# Changing a nanobody against dihydroneopterin aldolase

The target is dihydroneopterin aldolase from Alphaproteobacteria.

Target sequence: MNTTKIIVRDFILPARIGIYPDEQQKTQNICVNVTLNLGDFRVAHDKIESTVSYADIIDEIRKQSGIHYNLVETLAEYIASFALTDSRVIDATVQVEKIEIYPDARVGCCITRSRS

Starting nanobody, numbered sequentially along the chain: QVQLVESGGGLVQAGGSLRLSCTASGRTSNIILMAWFRQAPGKEREFLATVFWITGFTYYMDSVKGRFTISRDKGKNTVYLQMDSLKPEDTAVYYCTAVIYNGRVEDYWGQGTQVTVSS

Predicted structure:
């Protein structure tokens, strides 16, 4: 089975995530990883319009830095839903981690979503 | 370019139910999510629930979880809010929102529909 995946790896951005009052007012760095499964996708020409562009994903993730989320899961759902607006994407895997909560651990969620 | 029209509000006795609807029309080719908010007199606008349009995943605030159900009909570009076990504290103007991608991400809001729960 041939598969093509588009990746955005280790995207670090400031975000406000949490349900506690100090988390709601305080930014922290989070790490986002996105994998878009295109299945048996084949680039017909060596042109950017012939493939799914990770630039749009990066731009949309960057816009989230000013938005407060209660849970990392909700941010991950948003990114997955945005990625699926491109019909060539079969499924999207999104991992969102809080990287500043613990000195010795990263915590968060990883979801995989497809069209329903 | 996009209009959201809410309906289904009204007056209801405590313990009763209402179903709100919101239909998106216009340039609605790629809805990312639709959501419901409410605003009671003298209070800030409060998020209630979201449905992520393509995946069907839903998210609820704890204050309404178990009493309110959000759902979608993709064919009609319509989101619903089924509200059960209504309390006088649920009295508010209820707003529908949509986040839509038409080459850029755009946020839209409806004009709101009044829900009044009598004790």
């Amino acid at each position: 089975m041939n598969t093509t995946k588009i990746i955005v790896r280790d995207f670090i951005l400031p975000a406000r995530i949490g349900i506690y009052p100090d988390e709601q007012q305080k930014t922290q760095n989070i790490c986002v990883n996105v994998t878009l499964n295109l299945g048996d996708f084949r680039v017909a020409h060596d042109k950017i319009e012939s493939t799914v562009s990770y630039a749009d994903i990066i731009d949309e993730i960057r816009k989230q830095s000013g938005i407060h989320y209660n849970l990392v899961e909700t941010l991950a759902e948003y990114i997955a839903s945005f990625a699926l607006t491109d019909s060539r994407v079969i499924d999207a895997t999104v991992q969102v981690e809080k990287i500043e909560i613990y000195p010795d651990a990263r915590v968060g969620c990883c979801i995989t979503r497809s069209r329903s | 370019q996009v209009q959201l029209v809410e309906s289904g509000g009204g007056l209801v006795q405590a313990g009763g139910s209402l179903r709100l609807s919101c239909t998106a029309s216009g340039r609605t080719s790629n809805i990312i999510l639709m959501a419901w908010f409410r605003q009671a007199p003298g209070k800030e606008r409060e998020f209630l629930a979201t449905v992520f349009w393509i995946t069907g995943f839903t998210y609820y605030m704890d204050s309404v979880k178990g009493r309110f159900t959000i759902s979608r009909d993709k064919g009609k570009n319509t989101v619903y809010l089924q509200m059960d076990s209504l309390k006088p504290e649920d009295t508010a103007v209820y707003y529908c929102t949509a986040v839509i991608y038409n080459g850029r991400v755009e946020d839209y809001w409806g004009q709101g529909t009044q829900v009044t729960v009598s004790s």

Every structure and binding outcome here comes from computed predictions, not from measurements.

## Phe52Trp + Ile54Val

The starting nanobody is the first reference. In its CDR2, Phe52 rests on the target's helical Glu77, Tyr78 and Ser81, while Ile54 contacts target Leu84, Thr85 and Arg115 and forms a backbone hydrogen bond with Ser116. After Phe52Trp + Ile54Val, how well does the mutant bind?

Result: Probably far less well than before. No reliable complex is predicted. Tryptophan may crowd the helix, or valine may fall short.

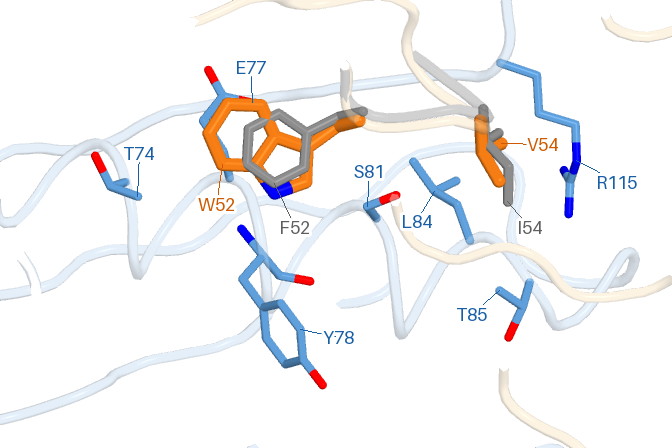
Phe52Trp + Ile54Val near target Glu77, Tyr78 and Leu84, with old side chains gray, new ones orange and target residues blue. Only one of the repeated predictions is pictured each time, with dashes for its possible hydrogen bonds; the discussion ignores those that don't recur across predictions.

## Asn30Ser + Val105Pro

Asn30 in CDR1 touches target Thr85, and Val105 in CDR3 lies against target Glu60 and Phe82. What do these changes do to binding?

Result: They leave predicted binding about unchanged. Both new residues keep those contacts, which may explain the tolerance, and binder Ile32 now also reaches Thr85.

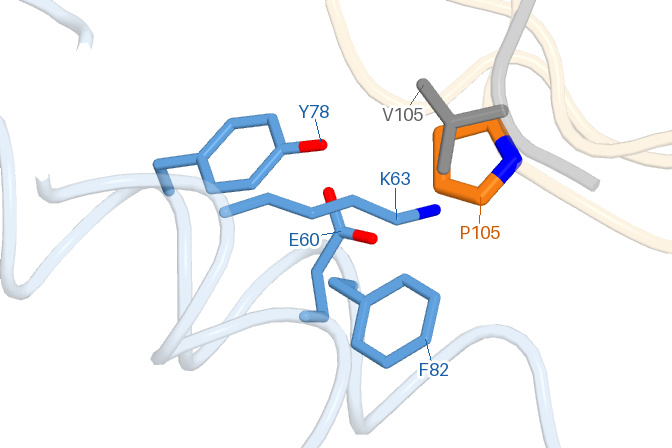
Val105Pro beside target Glu60 and Phe82.

## Thr55Ile + Phe57Leu

In CDR2, Thr55 meets the target's strand residue Arg113, and Phe57 covers target Glu77. Does this pair help, hurt or make no difference?

Result: It hurts predicted binding badly, leaving no dependable placement. Aliphatic side chains may suit this charged patch poorly, though neither change is isolated.

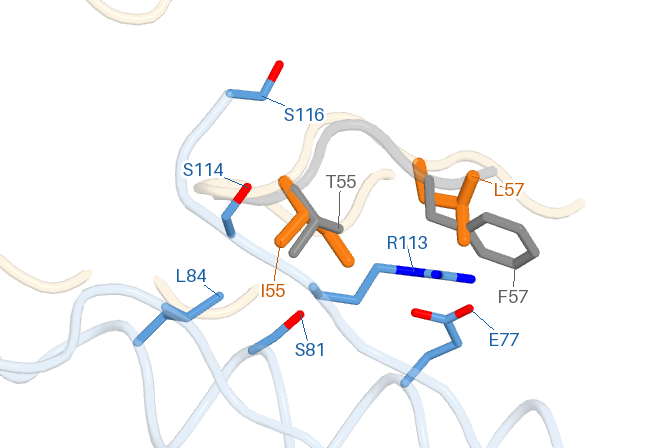
Thr55Ile + Phe57Leu near target Glu77 and Arg113.

## Phe52Leu

The ring of binder Phe52 spans target Glu77, Tyr78 and Ser81. How does leucine compare with the reference?

Result: It probably underperforms by a wide margin. The complex becomes uncertain, suggesting that this helix face needs a broad, flat ring as well as hydrophobicity.

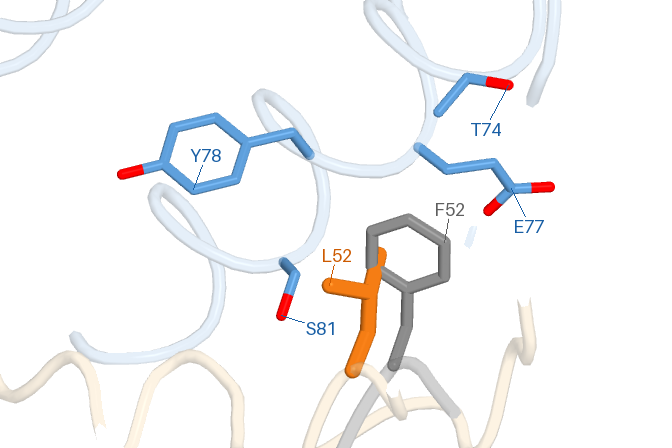
Phe52Leu beside target Glu77, Tyr78 and Ser81.

## Tyr101His + Val105Phe

Both CDR3 residues lean on target Phe82, and Val105 also touches target Glu60. Following these changes, how does binding compare?

Result: The mutant is predicted to bind far worse, with no trustworthy arrangement. Histidine may cover Phe82 less well, or phenylalanine may be too bulky at 105.

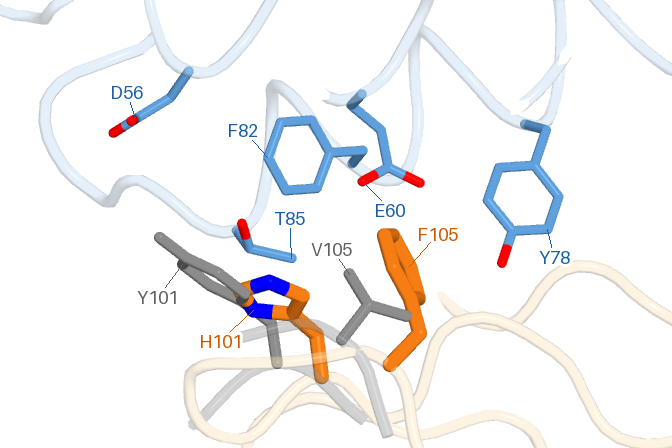
Tyr101His + Val105Phe near target Glu60 and Phe82.

## Ile32Arg + Ile54Val

Ile32 in CDR1 nestles against target Tyr78, Ser81 and Phe82, while binder Ile54 contacts target Leu84, Thr85, Arg115 and Ser116. How well does this mutant bind?

Result: Probably much less well than the reference. Its position is unresolved. A long, charged arginine may fit poorly between the aromatic rings, but valine could also contribute.

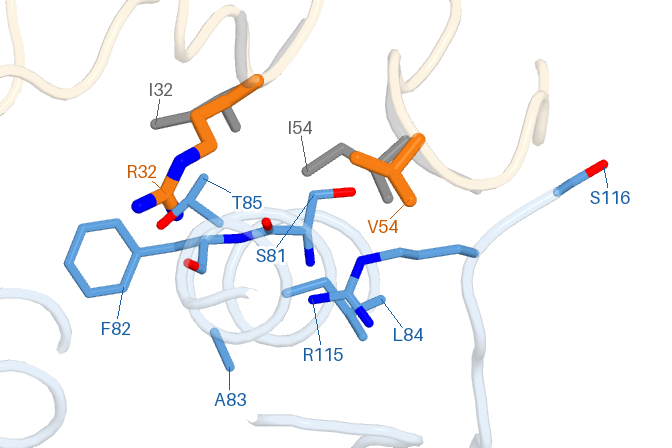
Ile32Arg + Ile54Val overlaid on the reference pose, near target Phe82, Leu84 and Thr85.

## Thr55Glu + Phe57His

Binder Thr55 touches target Arg113, and binder Phe57 touches target Glu77. What do two more polar side chains do to binding?

Result: They sharply impair predicted binding. No convincing complex emerges, so nothing supports a salt bridge from Glu55 to Arg113. Either change could be responsible.

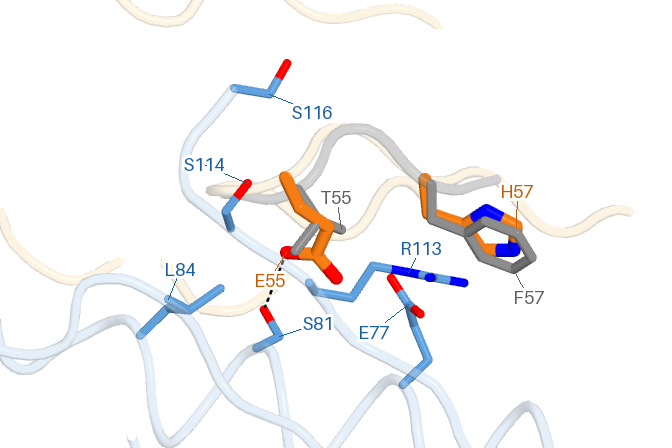
Thr55Glu + Phe57His near target Glu77 and Arg113.

## Leu33Ile + Tyr101Trp

Leu33 in CDR1 rests on target Tyr78, and Tyr101 in CDR3 on target Phe82. Is this pair helpful, harmful or neutral?

Result: About neutral in the prediction. Ile33 only grazes Tyr78, while Trp101 keeps Phe82 and adds target Asp56 and Thr85. Framework Arg72 gains a hydrogen bond to the backbone of target Ser116. Gains and losses may cancel.

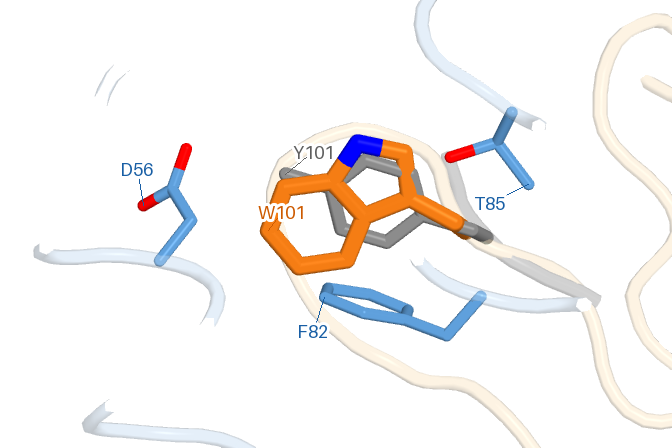
Tyr101Trp beside target Asp56, Phe82 and Thr85.

## Phe57Asp

Binder Phe57 lies against target Glu77. How does aspartate fare against the reference?

Result: It probably falls far behind. No binding geometry is predicted with confidence. A short, negative side chain plausibly loses the packing and repels Glu77.

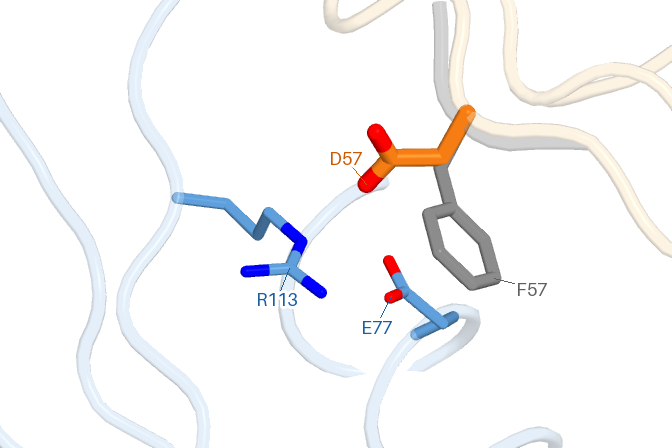
Phe57Asp overlaid on the reference pose, beside target Glu77 and Arg113.

## Val105Thr

Binder Val105 sits against target Glu60 and Phe82. With threonine there, how does binding compare?

Result: The mutant is predicted to bind better and becomes the reference. Thr105 forms a hydrogen bond to Glu60. The likely advantage is a valine-like shape with a hydroxyl to partner the carboxylate.

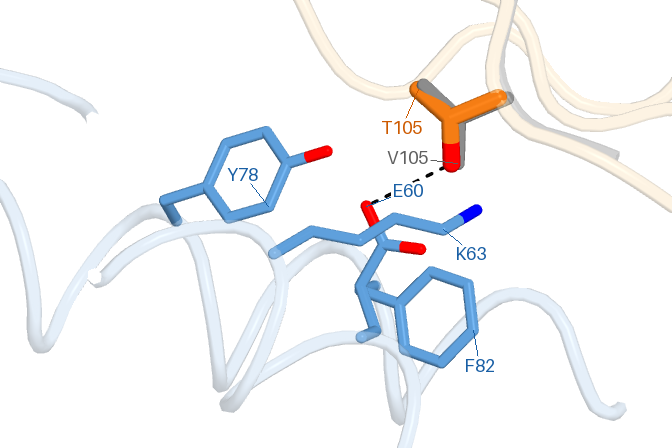
Val105Thr beside target Glu60, Lys63 and Phe82.

## Phe52Arg

Binder Phe52 contacts target Glu77, Tyr78 and Ser81. After Phe52Arg, how well does the nanobody bind?

Result: Probably far less well than before, with no settled pose. Any attraction to Glu77 apparently cannot replace the fit of the ring.

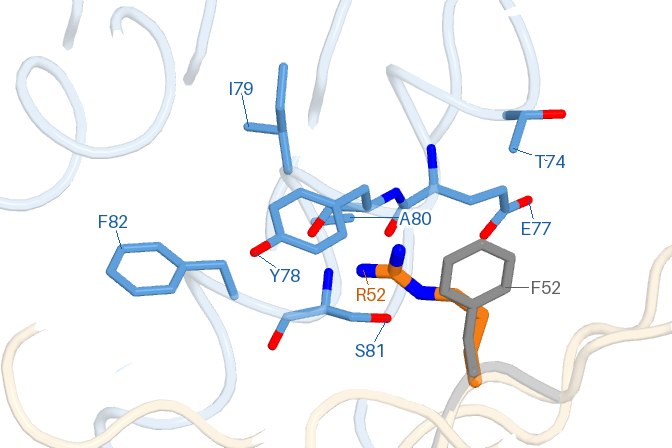
Phe52Arg overlaid on the reference pose, near target Glu77, Tyr78 and Ser81.

## Ile54Asp

Binder Ile54 packs against target Leu84, Thr85 and Arg115, and its backbone bonds to Ser116. What does aspartate do to binding?

Result: It impairs predicted binding. Asp54 keeps Leu84, Arg115 and the backbone bond but loses Thr85, while binder Thr55 gains a backbone hydrogen bond to Ser116. Placing a charge against Leu84 probably costs more than Arg115 repays.

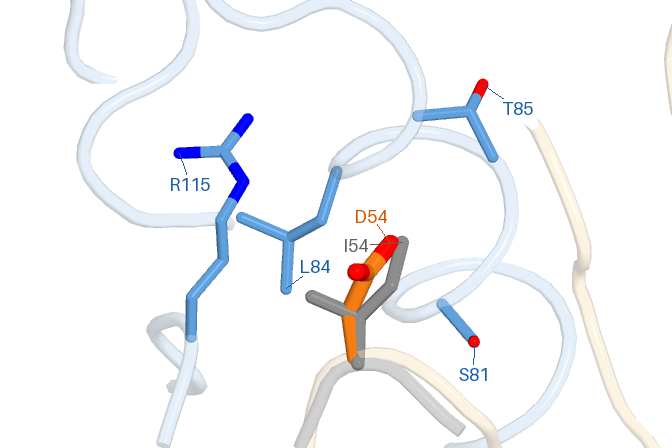
Ile54Asp beside target Leu84, Thr85 and Arg115.

## Thr55Leu

Binder Thr55 lies against target Arg113. Does leucine help, hurt or change nothing?

Result: It hurts greatly in the prediction, and the docking becomes unreliable. All three mutants with a larger residue at 55 share this outcome, which suggests limited room or a need for the hydroxyl.

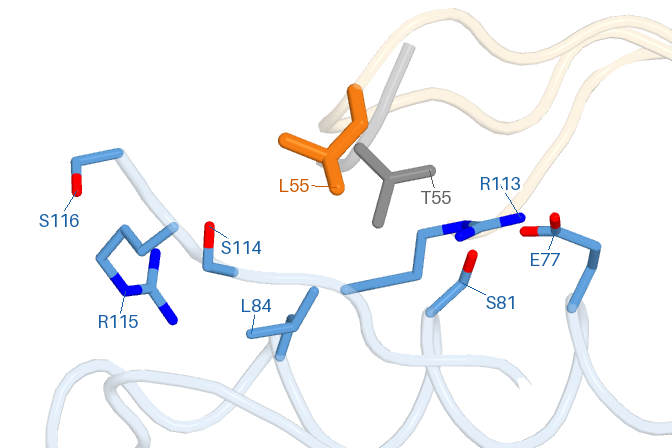
Thr55Leu near target Leu84, Arg113 and Ser116.

## Val99Thr

Val99 in CDR3 just brushes target Tyr78. How does threonine measure up to the reference?

Result: It probably matches the reference, which is retained. Thr99 is equally peripheral, so its hydroxyl seems to have little to gain or disturb.

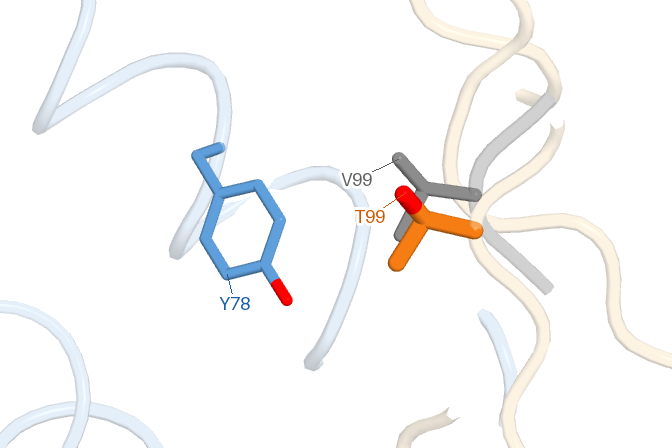
Val99Thr near target Tyr78.

## Phe57Gln + Tyr59Thr

In CDR2, Phe57 contacts target Glu77, and Tyr59 contacts target Leu71. Following both changes, how does binding compare?

Result: The mutant is predicted to bind better and becomes the reference, carrying Thr105 with it. Gln57 reaches both Glu77 and target Arg113, while Thr59 leaves Leu71 and skims target Thr74. A long, neutral amide may suit these opposite charges, but the credit belongs to the pair.

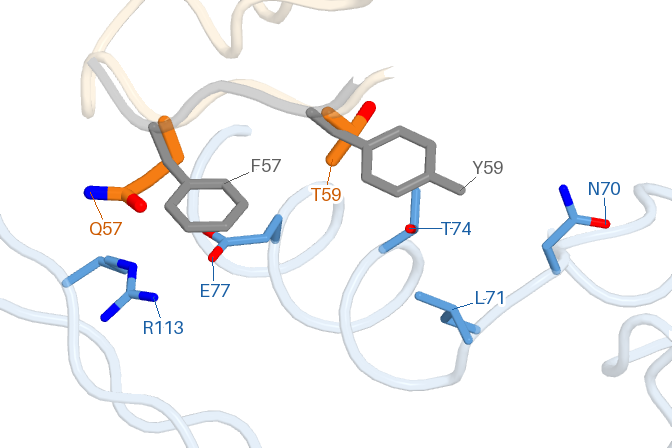
Phe57Gln + Tyr59Thr near target Leu71, Thr74, Glu77 and Arg113.

## Asn30Tyr + Phe52Leu

Binder Asn30 touches target Thr85, and binder Phe52 lies across target Glu77, Tyr78 and Ser81. How well does this mutant bind?

Result: Probably far less well than the reference, and no credible complex appears. Phe52Leu alone did the same earlier, so the effect of Tyr30 remains unknown.

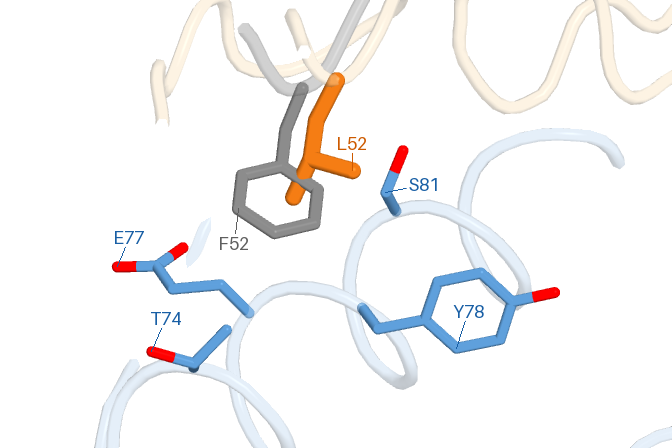
Phe52Leu beside target Glu77, Tyr78 and Ser81.

## Gln57Asn

Binder Gln57 contacts target Glu77 and Arg113. What does shortening it by one carbon do to binding?

Result: It severely impairs predicted binding. Asn57 still touches Glu77 and even hydrogen-bonds to it, but loses Arg113. Reach therefore seems to matter more for this amide than an added hydrogen bond.

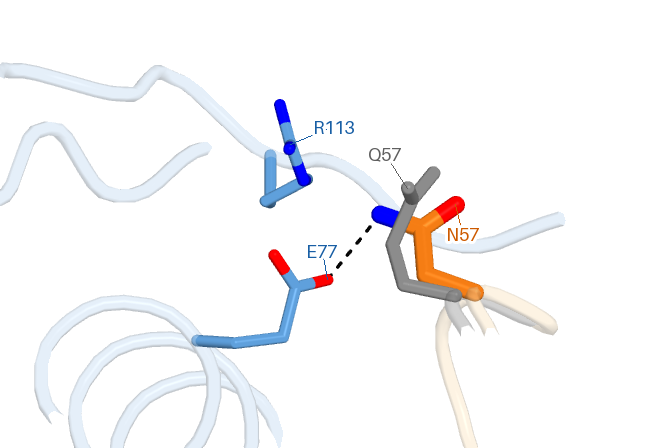
Gln57Asn beside target Glu77 and Arg113.

## Phe52Arg + Gln57Ser

Binder Phe52 covers target Glu77, Tyr78 and Ser81, and binder Gln57 extends from Glu77 to target Arg113. Is this pair helpful, harmful or neutral?

Result: It is predicted to be very harmful, with no well-defined complex. Phe52Arg was already damaging alone, so serine cannot be judged separately.

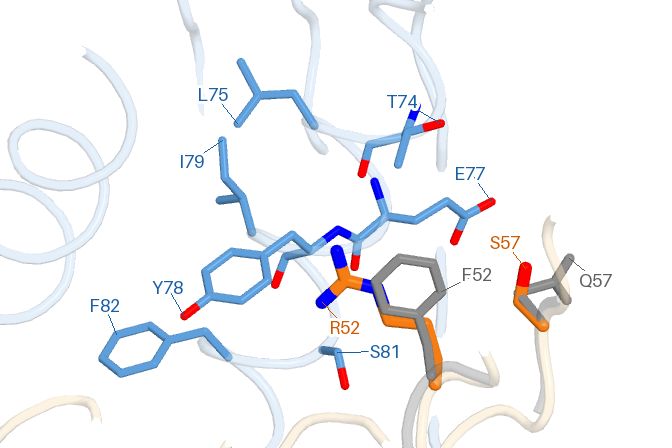
Phe52Arg + Gln57Ser overlaid on the reference pose, near target Glu77, Tyr78 and Ser81.

## The final design

The best design carries Phe57Gln + Tyr59Thr + Val105Thr. Its interface is modelled with confidence, and it is predicted to bind far better than the start.

Final sequence: QVQLVESGGGLVQAGGSLRLSCTASGRTSNIILMAWFRQAPGKEREFLATVFWITGQTTYMDSVKGRFTISRDKGKNTVYLQMDSLKPEDTAVYYCTAVIYNGRTEDYWGQGTQVTVSS

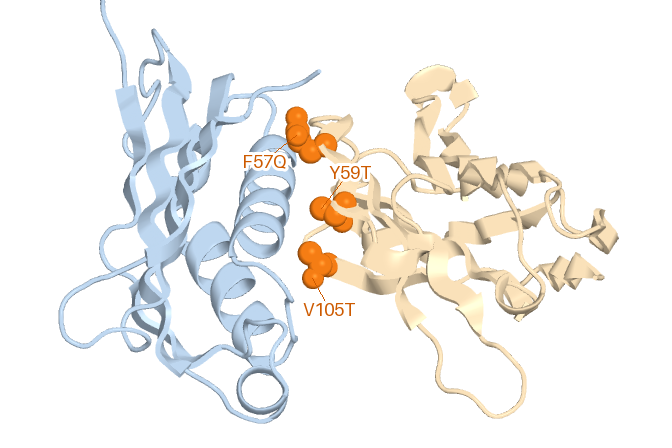
The whole final complex, with the target pale blue, the binder pale orange and the changed side chains as orange spheres.

## What this target wants from a binder

The predictions favor hydrophobic cover for the target helix bearing Glu77, Tyr78, Ser81 and Phe82. Binder Phe52 appears essential, since every mutant replacing it fared far worse. Ile32, Leu33 and Tyr101 complete the cover, and Ile32 adds a backbone hydrogen bond to Ser81. Isoleucine at 33 with tryptophan at 101 is tolerated.

Toward the target's C-terminus, the predictions favor hydrophobic Ile54 against Leu84 and Thr85, and small Thr55 beside Arg113. The backbone of Ile54 and framework residues Arg72 and Lys74 hydrogen-bond to the backbone of target Ser116.

At the charged patches, well-sized neutral polar side chains are favored. Binder Gln57, accompanied by Thr59, spans target Glu77 and Arg113. In the final model, binder Thr105 hydrogen-bonds to target Glu60 and Lys63 while touching Phe82.

The predictions argue against losing the ring at binder position 52, placing aspartate at 54 or 57, enlarging 55, or shortening Gln57.